# Substitutions in a minibinder against a Mur ligase C-terminal domain-containing protein

The target was a Mur ligase C-terminal domain-containing protein from Bacillota.

Target sequence: MQKFFGRLEPVPNKLDLNILLDYAHTPSSLKNVLETVTAYAKGRVICAWGVGGDRDTAKRPIMGEISGKFADYTILMSDQVRGEDPEKILREIEAGLKNITKNYEIVIDRKEGIEKAIRMAKKEDTILIPGFRT

Starting binder: MEELTEEQIELRRELLRKLVEKEKPVIEFVREFLRKVEAGELSEEEYEELGEKALSAISEVFAAFIRAIRAMRRRDYEQMRNYVEV

Structure prediction before any mutation:
Amino acid sequence: MQKFFGRLEPVPNKLDLNILLDYAHTPSSLKNVLETVTAYAKGRVICAWGVGGDRDTAKRPIMGEISGKFADYTILMSDQVRGEDPEKILREIEAGLKNITKNYEIVIDRKEGIEKAIRMAKKEDTILIPGFRT
Amino acid sequence: MEELTEEQIELRRELLRKLVEKEKPVIEFVREFLRKVEAGELSEEEYEELGEKALSAISEVFAAFIRAIRAMRRRDYEQMRNYVEV
């Protein structure tokens, strides 16, 4: 199945929250999806994400900068780490993010990161979860 | 309730100052880009590269305005302080 950048798939919920999933996993795709969401969102854009353990580590601080520039709040959380230290991955992302904003936190456990995003969100906020894979 | 506290006023002023400072280099960049176009100083590749940089810079300023306005409308002091402290 061919993958699509910028596909913003809503998650049905009873909390009256706009929760969007997207496949974005590169600097350019993350920037594009965040530009779109932040331009149309009526409330905050809370971006909860991380990257998997893979060979392309150079994108990590770049994507952190992008998240800080375009999201109102960033939750850095684990993805599929594949044997790499999850905290190391998140600290490399943070190295870019911290130069842009203090409006972020690290929640290493992915489930807890998503739960934190839902708990902090208010009506009209958008929760964006990029890097979503089937 | 329409009155702002002294702290709210100071944070809003500082956010506005940061927005204006962020805007200045974008204006300067666009002005220099146009000068180079008029002078014929750009290759086709340079046109594309500088155009993309201009769009990216404009997008970043727009996002900063949006985030600041959202924080002000929500009266989110923590978020406002975090923006001014970076």
């Amino acid at each position: 199945m061919q993958k699509f950048f910028g596909r913003l798939e809503p998650v049905p919920n009873k909390l009256d929250l706009n929760i969007l999933l997207d496949y974005a996993h590169t600097p350019s795709s993350l920037k594009n999806v965040l530009e779109t969401v932040t331009a149309y969102a009526k409330g905050r854009v809370i971006c909860a994400w991380g990257v998997g353990g893979d060979r392309d580590t150079a994108k990590r601080p770049i994507m952190g900068e992008i998240s800080g520039k375009f999201a109102d709040y960033t939750i850095l959380m684990s993805d599929q780490v594949r044997g790499e230290d999850p905290e190391k991955i998140l600290r490399e992302i943070e190295a870019g993010l911290k130069n842009i904003t203090k409006n972020y936190e690290i929640v290493i456990d992915r489930k807890e990161g998503i739960e934190k995003a839902i708990r902090m969100a208010k009506k009209e906020d958008t929760i964006l979860i990029p890097g979503f894979r089937t | 309730m329409e009155e702002l506290t002294e702290e709210q006023i100071e944070l809003r002023r500082e956010l506005l100052r940061k927005l204006v400072e962020k805007e200045k280099p974008v204006i300067e960049f666009v002005r220099e880009f146009l000068r180079k176009v008029e002078a014929g100083e750009l290759s086709e590749e340079e046109y594309e590269e500088l155009g993309e940089k201009a769009l990216s810079a404009i997008s970043e300023v727009f996002a900063a305005f949006i985030r600041a306005i959202r924080a002000m409308r929500r009266r989110d002091y923590e978020q406002m302080r975090n923006y001014v402290e970076v």

All structures and binding outcomes here were predicted by computer rather than measured.

## 1. N82->D

N82->D, in the binder's third helix, was computed to be unfavorable against the starting baseline. The asparagine had rested against target K102 and N103 and hydrogen-bonded to N103. Aspartate has a similar shape but is charged and lacks the amide's hydrogen-bond donor, which may have mattered. The variant could not be placed reliably on the target.

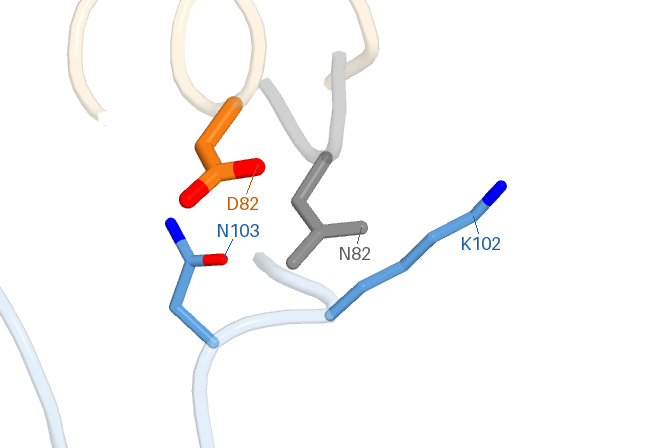
Binder N82->D beside target K102 and N103, with the old side chain gray, the new one orange and target residues blue. Only one of the repeated predictions is pictured each time, with dashes for its possible hydrogen bonds; only those that persist from model to model count as bonds in the text.

## 2. F62->Y + A63->F

F62->Y + A63->F, both in the binder's second helix, came out behind in the prediction. F62 had made no consistent target contact, while A63 had touched target F70. The pair added a hydroxyl and an aromatic ring, but without a dependable model of the complex, neither could be singled out as the cause.

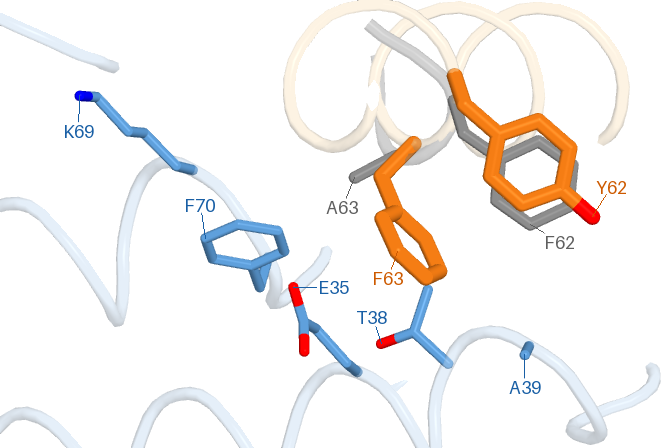
Binder F62->Y + A63->F with target E35, T38, A39, K69 and F70.

## 3. R74->F + V86->A

R74->F + V86->A was expected to hurt badly. R74, in the binder's second helix, had formed a salt bridge with target D125, despite lying near the target's positive R44 and K122. The binder's terminal V86 had leaned on target I100, T101 and K102. No reliable complex emerged, and either the lost charge or the reduced packing could have contributed.

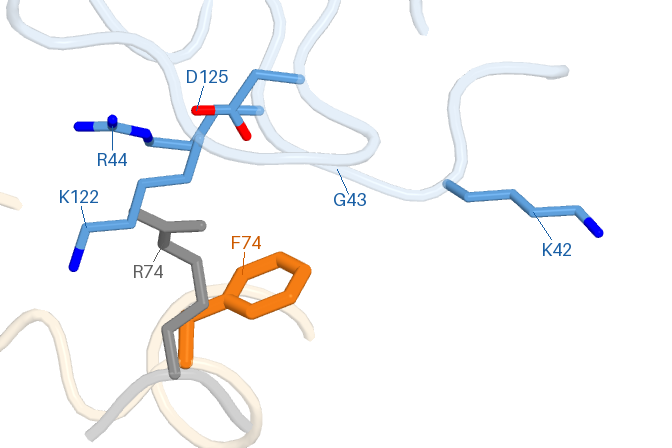
Binder R74->F overlaid on the baseline pose, near target R44, K122 and D125.

## 4. R74->I + N82->Q

R74->I + N82->Q fell far behind in the prediction. Isoleucine could not keep the salt bridge to target D125, and glutamine lengthened the side chain that had hydrogen-bonded to target N103. Two separate patches were plausibly disturbed at once, although the variant's placement was too uncertain to show this.

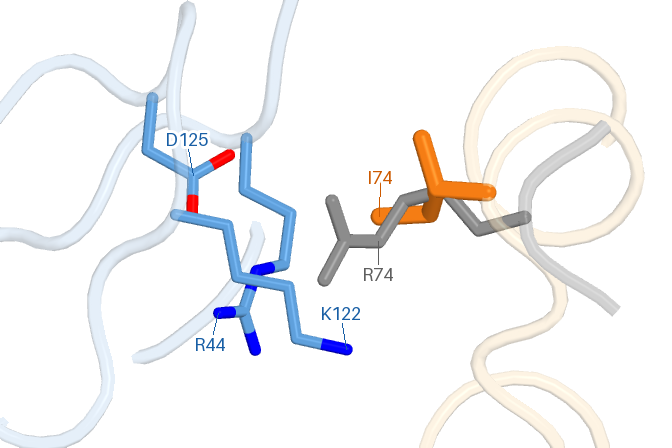
Binder R74->I overlaid on the baseline pose, with target R44, K122 and D125.

## 5. F62->Y + R70->W

F62->Y + R70->W was computed to be strongly unfavorable. From the binder's second helix, R70 had hydrogen-bonded to the backbone of target T38, A41 and G43 and to the T38 side chain, and had paired with target D72. Tryptophan probably could not replace that polar network. No trustworthy arrangement was found, and the share of F62->Y remained unknown.

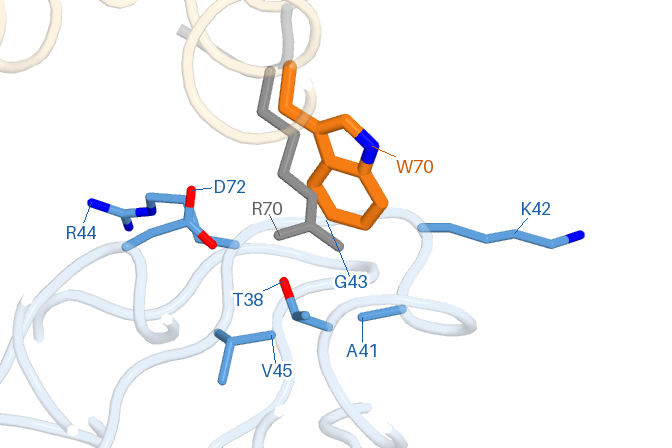
Binder R70->W superimposed on the baseline pose, among target T38, A41, G43 and D72.

## 6. R74->H

On its own, R74->H came out behind in the prediction. Histidine is shorter than arginine and mostly neutral, so it may have reproduced neither the packing against target R44 nor the attraction to a nearby acid such as target D125. Its own contacts could not be established.

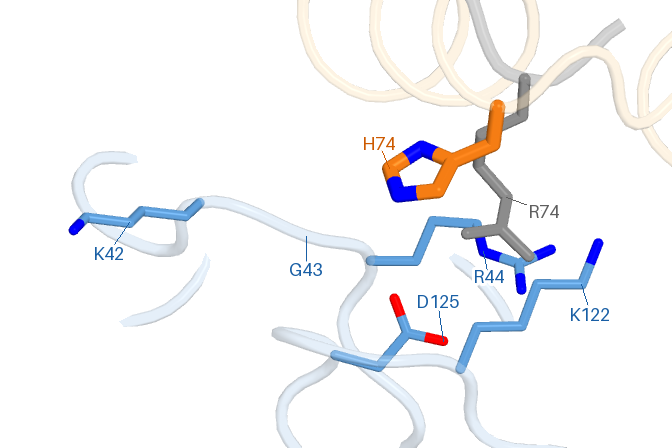
Binder R74->H near target K42, G43, R44, K122 and D125.

## 7. R74->A

R74->A was expected to hurt. Alanine removed a positive charge from beside target R44 and K122, but also the long side chain that had packed there, and the complex became uncertain. Together with the histidine result, this suggested that arginine's contacts outweighed any repulsion.

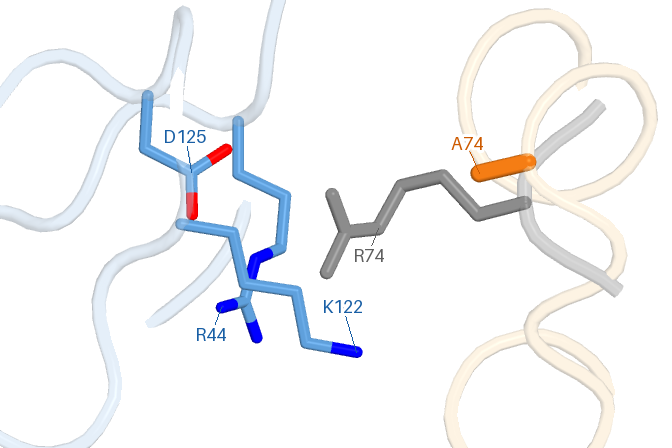
Binder R74->A set on the baseline pose, beside target R44, K122 and D125.

## 8. S59->K + Q79->A

S59->K + Q79->A came out about level in the prediction and was not kept. In the binder's second helix, K59 replaced serine's hydrogen bond to target E35 with a salt bridge. In the third, A79 lost glutamine's side-chain contacts with target D72 and N103, but its backbone still bonded to N103. Binder S56 gained a hydrogen bond to target K31, while binder R74 lost its bridge to target D125. Gains and losses may have cancelled.

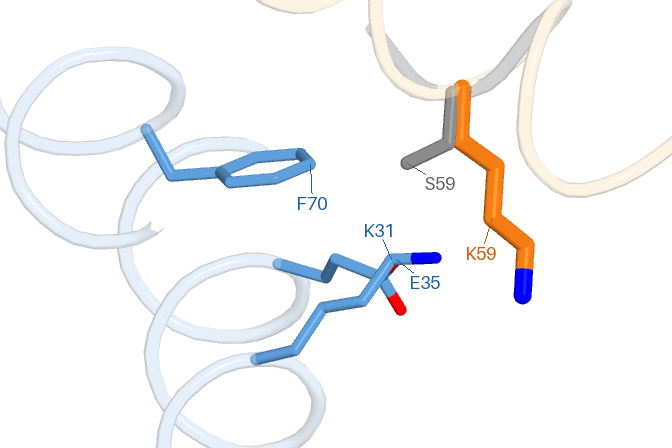
Binder S59->K with target K31, E35 and F70.

## 9. D76->Q + N82->Y

D76->Q + N82->Y was computed to be highly unfavorable. D76, in a binder loop, had only grazed target R44, whereas binder N82 had fitted against target K102 and N103. The bulky tyrosine seemed the likelier cause, but no firm placement was obtained, and losing a negative charge near target R44 could also have counted.

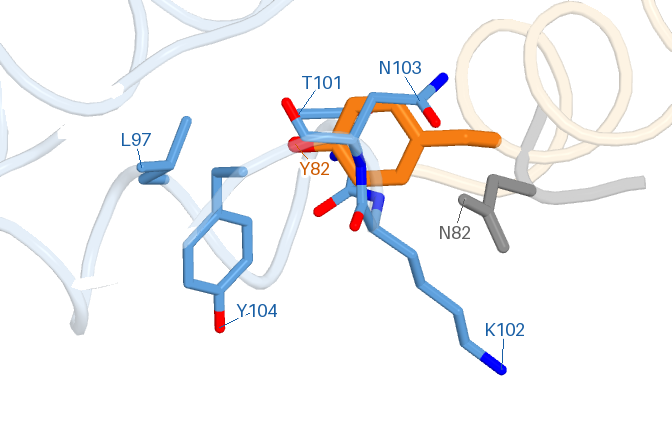
Binder N82->Y overlaid on the baseline pose, near target T101, K102, N103 and Y104.

## 10. N82->Q

N82->Q alone was expected to hurt. Glutamine keeps the amide but carries it one carbon farther out, and this was enough to leave the binding arrangement in doubt. As aspartate had also lost ground, the contact with target N103 appeared to depend on both asparagine's length and its chemistry.

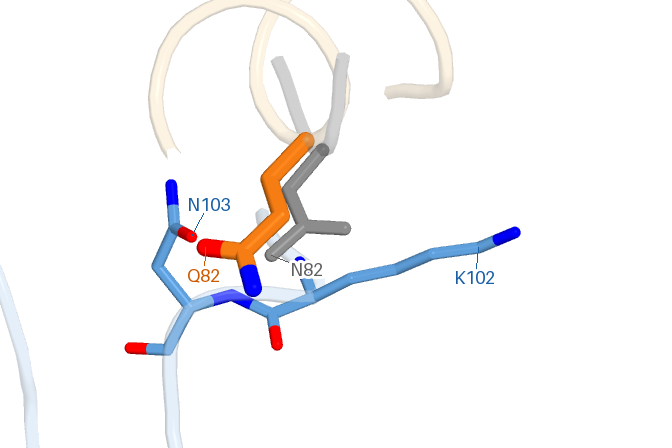
Binder N82->Q superimposed on the baseline pose, beside target K102 and N103.

## 11. Q8->D + A63->F

Q8->D + A63->F came out far ahead in the prediction and became the baseline. Where alanine had reached only target F70, phenylalanine spread over target E35, T38, A39 and F70. Binder R67 shifted its packing from target K69 to F70, and binder Q79 settled against target D72. Binder R70 gained a hydrogen bond to the backbone of target A39 but lost its links to target G43 and D72.

Fuller packing against the target's helices was a plausible explanation, since position 8, in the binder's first helix, made no consistent contact before or after. However, A63->F had lost alongside F62->Y, so the accompanying substitution mattered in a way the contacts did not explain.

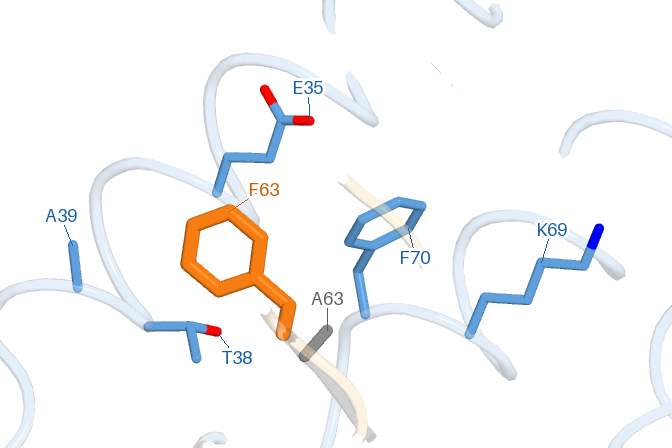
Binder A63->F among target E35, T38, A39, K69 and F70.

## 12. E60->R

Against the new baseline, E60->R was computed to be unfavorable. The glutamate, in the binder's second helix, had formed a salt bridge with target K69. Arginine still lay against that lysine, probably turning attraction into repulsion. Hydrogen bonds from binder R70 to target A39 and from binder N82 to target T101 also disappeared.

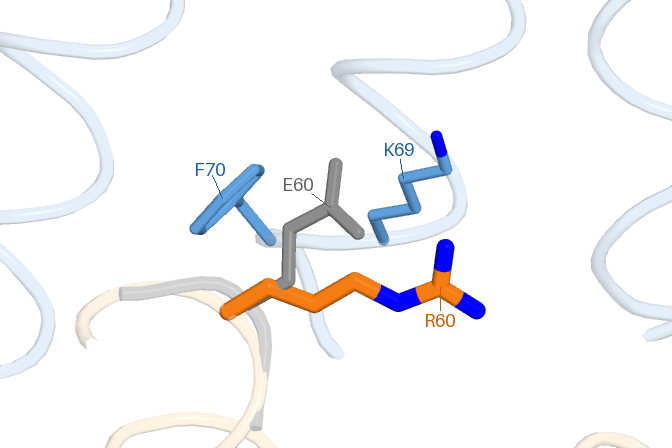
Binder E60->R beside target K69 and F70.

## 13. F63->W + N82->Q

F63->W + N82->Q was expected to hurt severely, and gave no dependable complex. N82->Q had already been costly alone in the starting binder. The larger loss here hinted that tryptophan was too big for the surface formed by target E35, T38, A39 and F70, though it was not tested separately.

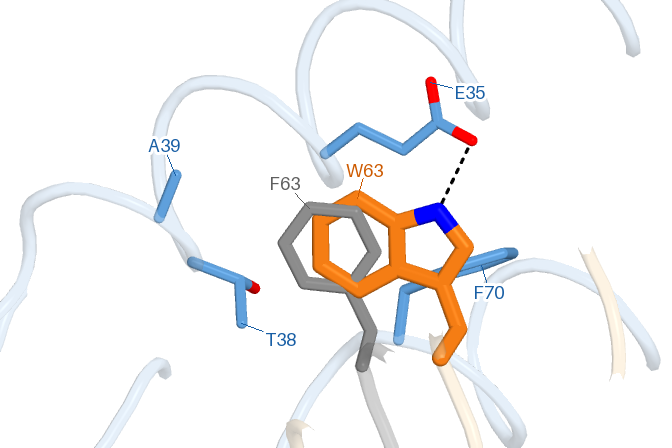
Binder F63->W with target E35, T38, A39 and F70.

## 14. S59->R + R70->N

The prediction put S59->R + R70->N behind the baseline. Binder R59 gave up serine's hydrogen bond to target E35 and brought a positive charge near target K31. Binder N70, apparently too short to reach the backbone of target T38, A39 and A41, made no lasting contact. Either change could explain the loss, which came despite binder R67 packing against target K69 again.

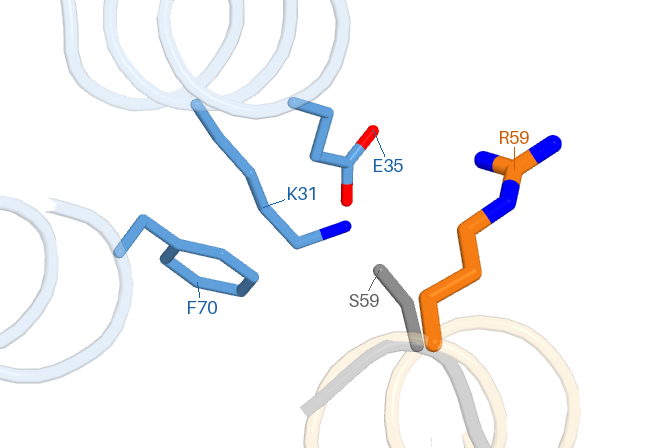
Binder S59->R near target K31, E35 and F70.

## 15. E60->Q + R70->E

E60->Q + R70->E was computed to be very unfavorable, with no credible placement. Glutamine removed the charge that had paired with target K69. Glutamate, unlike arginine, cannot donate hydrogen bonds to the backbone carbonyls of target T38, A39 and A41, and it may also have been repelled by target D72.

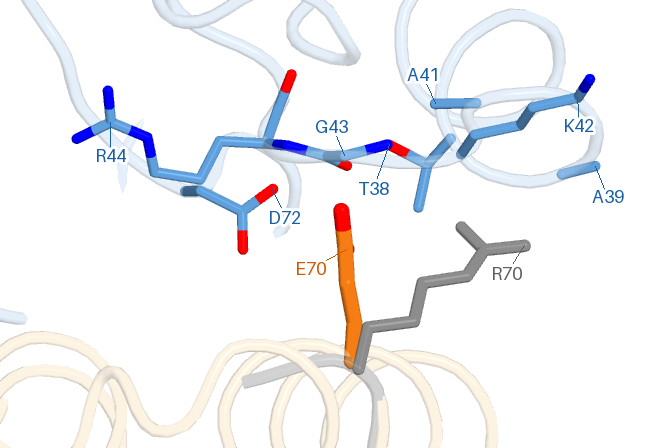
Binder R70->E overlaid on the baseline pose, among target T38, A39, A41 and D72.

## 16. R67->Q + R70->Q

R67->Q + R70->Q came out far behind in the prediction. R67, in the binder's second helix, had hydrogen-bonded to the backbone of target K69 and lain against target F70 and D72. Both arginines thus held the target's main chain, which shorter, neutral glutamines presumably did less well. The new contacts could not be modelled reliably.

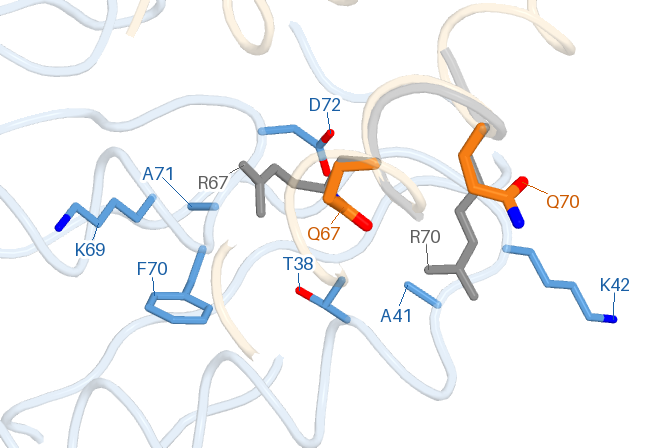
Binder R67->Q + R70->Q set on the baseline pose, with target T38, A41, K69, F70 and D72.

## 17. Q79->G

Q79->G was computed to be favorable and was carried into the baseline. Glycine lost the packing against target D72 but kept the hydrogen bond from its own backbone to target N103. Binder R74 now formed a salt bridge with target D72, though it also came close to the positive target R44. Removing the glutamine side chain may have made room for that bridge.

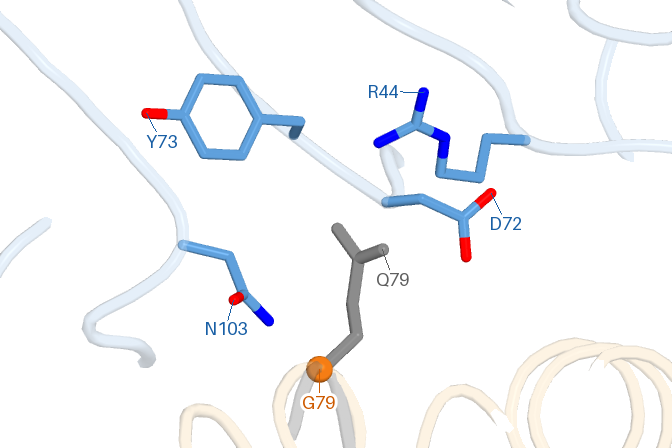
Binder Q79->G near target R44, D72, Y73 and N103.

## 18. F63->A + R67->K

F63->A + R67->K was expected to make little difference, and the baseline stood. Alanine touched only target F70, giving up target E35, T38 and A39. Lysine lost arginine's contact with target F70 but hydrogen-bonded to the backbone of target G68 and A71 as well as K69. Those bonds may have offset the missing ring, or the ring may have mattered less than variant 11 suggested.

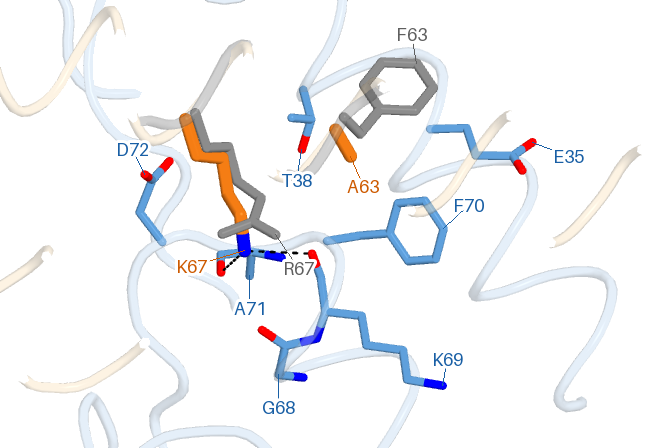
Binder F63->A + R67->K with target E35, T38, G68, K69, F70, A71 and D72.

## 19. G79->Y + N82->Y

G79->Y + N82->Y landed far behind in the prediction. Binder Y79 packed against target D72 and N103, binder Y82 lay against target K102 and N103, and both kept their backbone hydrogen bonds, with Y82 adding one to target T101. However, asparagine's side-chain bond to target N103 was gone, and binder Y83 no longer touched target I100. The two rings may have upset the seating of the binder's third helix.

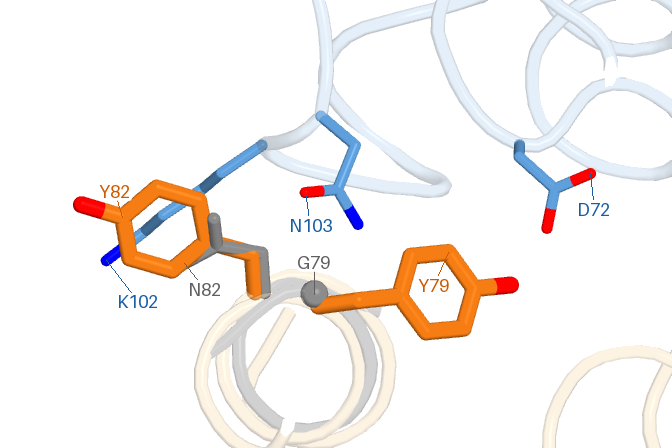
Binder G79->Y + N82->Y beside target D72, K102 and N103.

## What the predictions favored

The best design was variant 17, which carried Q8->D + A63->F + Q79->G. It came out far ahead of the starting binder in the prediction, with a confidently modelled interface.

Final binder: MEELTEEDIELRRELLRKLVEKEKPVIEFVREFLRKVEAGELSEEEYEELGEKALSAISEVFFAFIRAIRAMRRRDYEGMRNYVEV

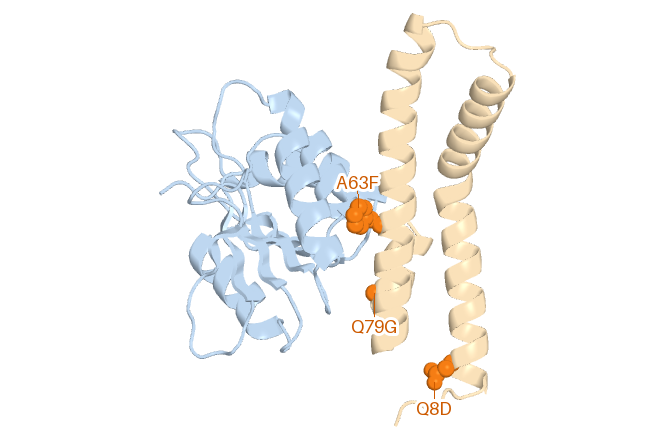
The final complex, with the target pale blue, the binder pale orange and the side chains that differ from the start as orange spheres.

Along the binder's second helix, the predictions favored long, positive hydrogen-bond donors facing the target's backbone: arginine at 70 for target T38, A39 and A41, and arginine at 67 for target K69, with lysine tolerated alongside F63->A. They also favored glutamate at 60 opposite target K69, and arginine at 74 within reach of a target acid. Serine at 59 supplied a polar partner for target E35. Phenylalanine at 63 covered the patch around target A39 and F70, although its benefit was never isolated.

In the binder's third helix, they favored glycine at 79, where the backbone made the bond to target N103, and asparagine at 82 against target K102 and N103. Binder Y83 and the terminal V86 added packing around target I100. The changes predicted to be worth avoiding were a positive charge at binder position 60, any tested replacement of binder R74 or N82 and, on evidence from paired substitutions only, loss of binder R70, tryptophan at 63 or tyrosine at 79.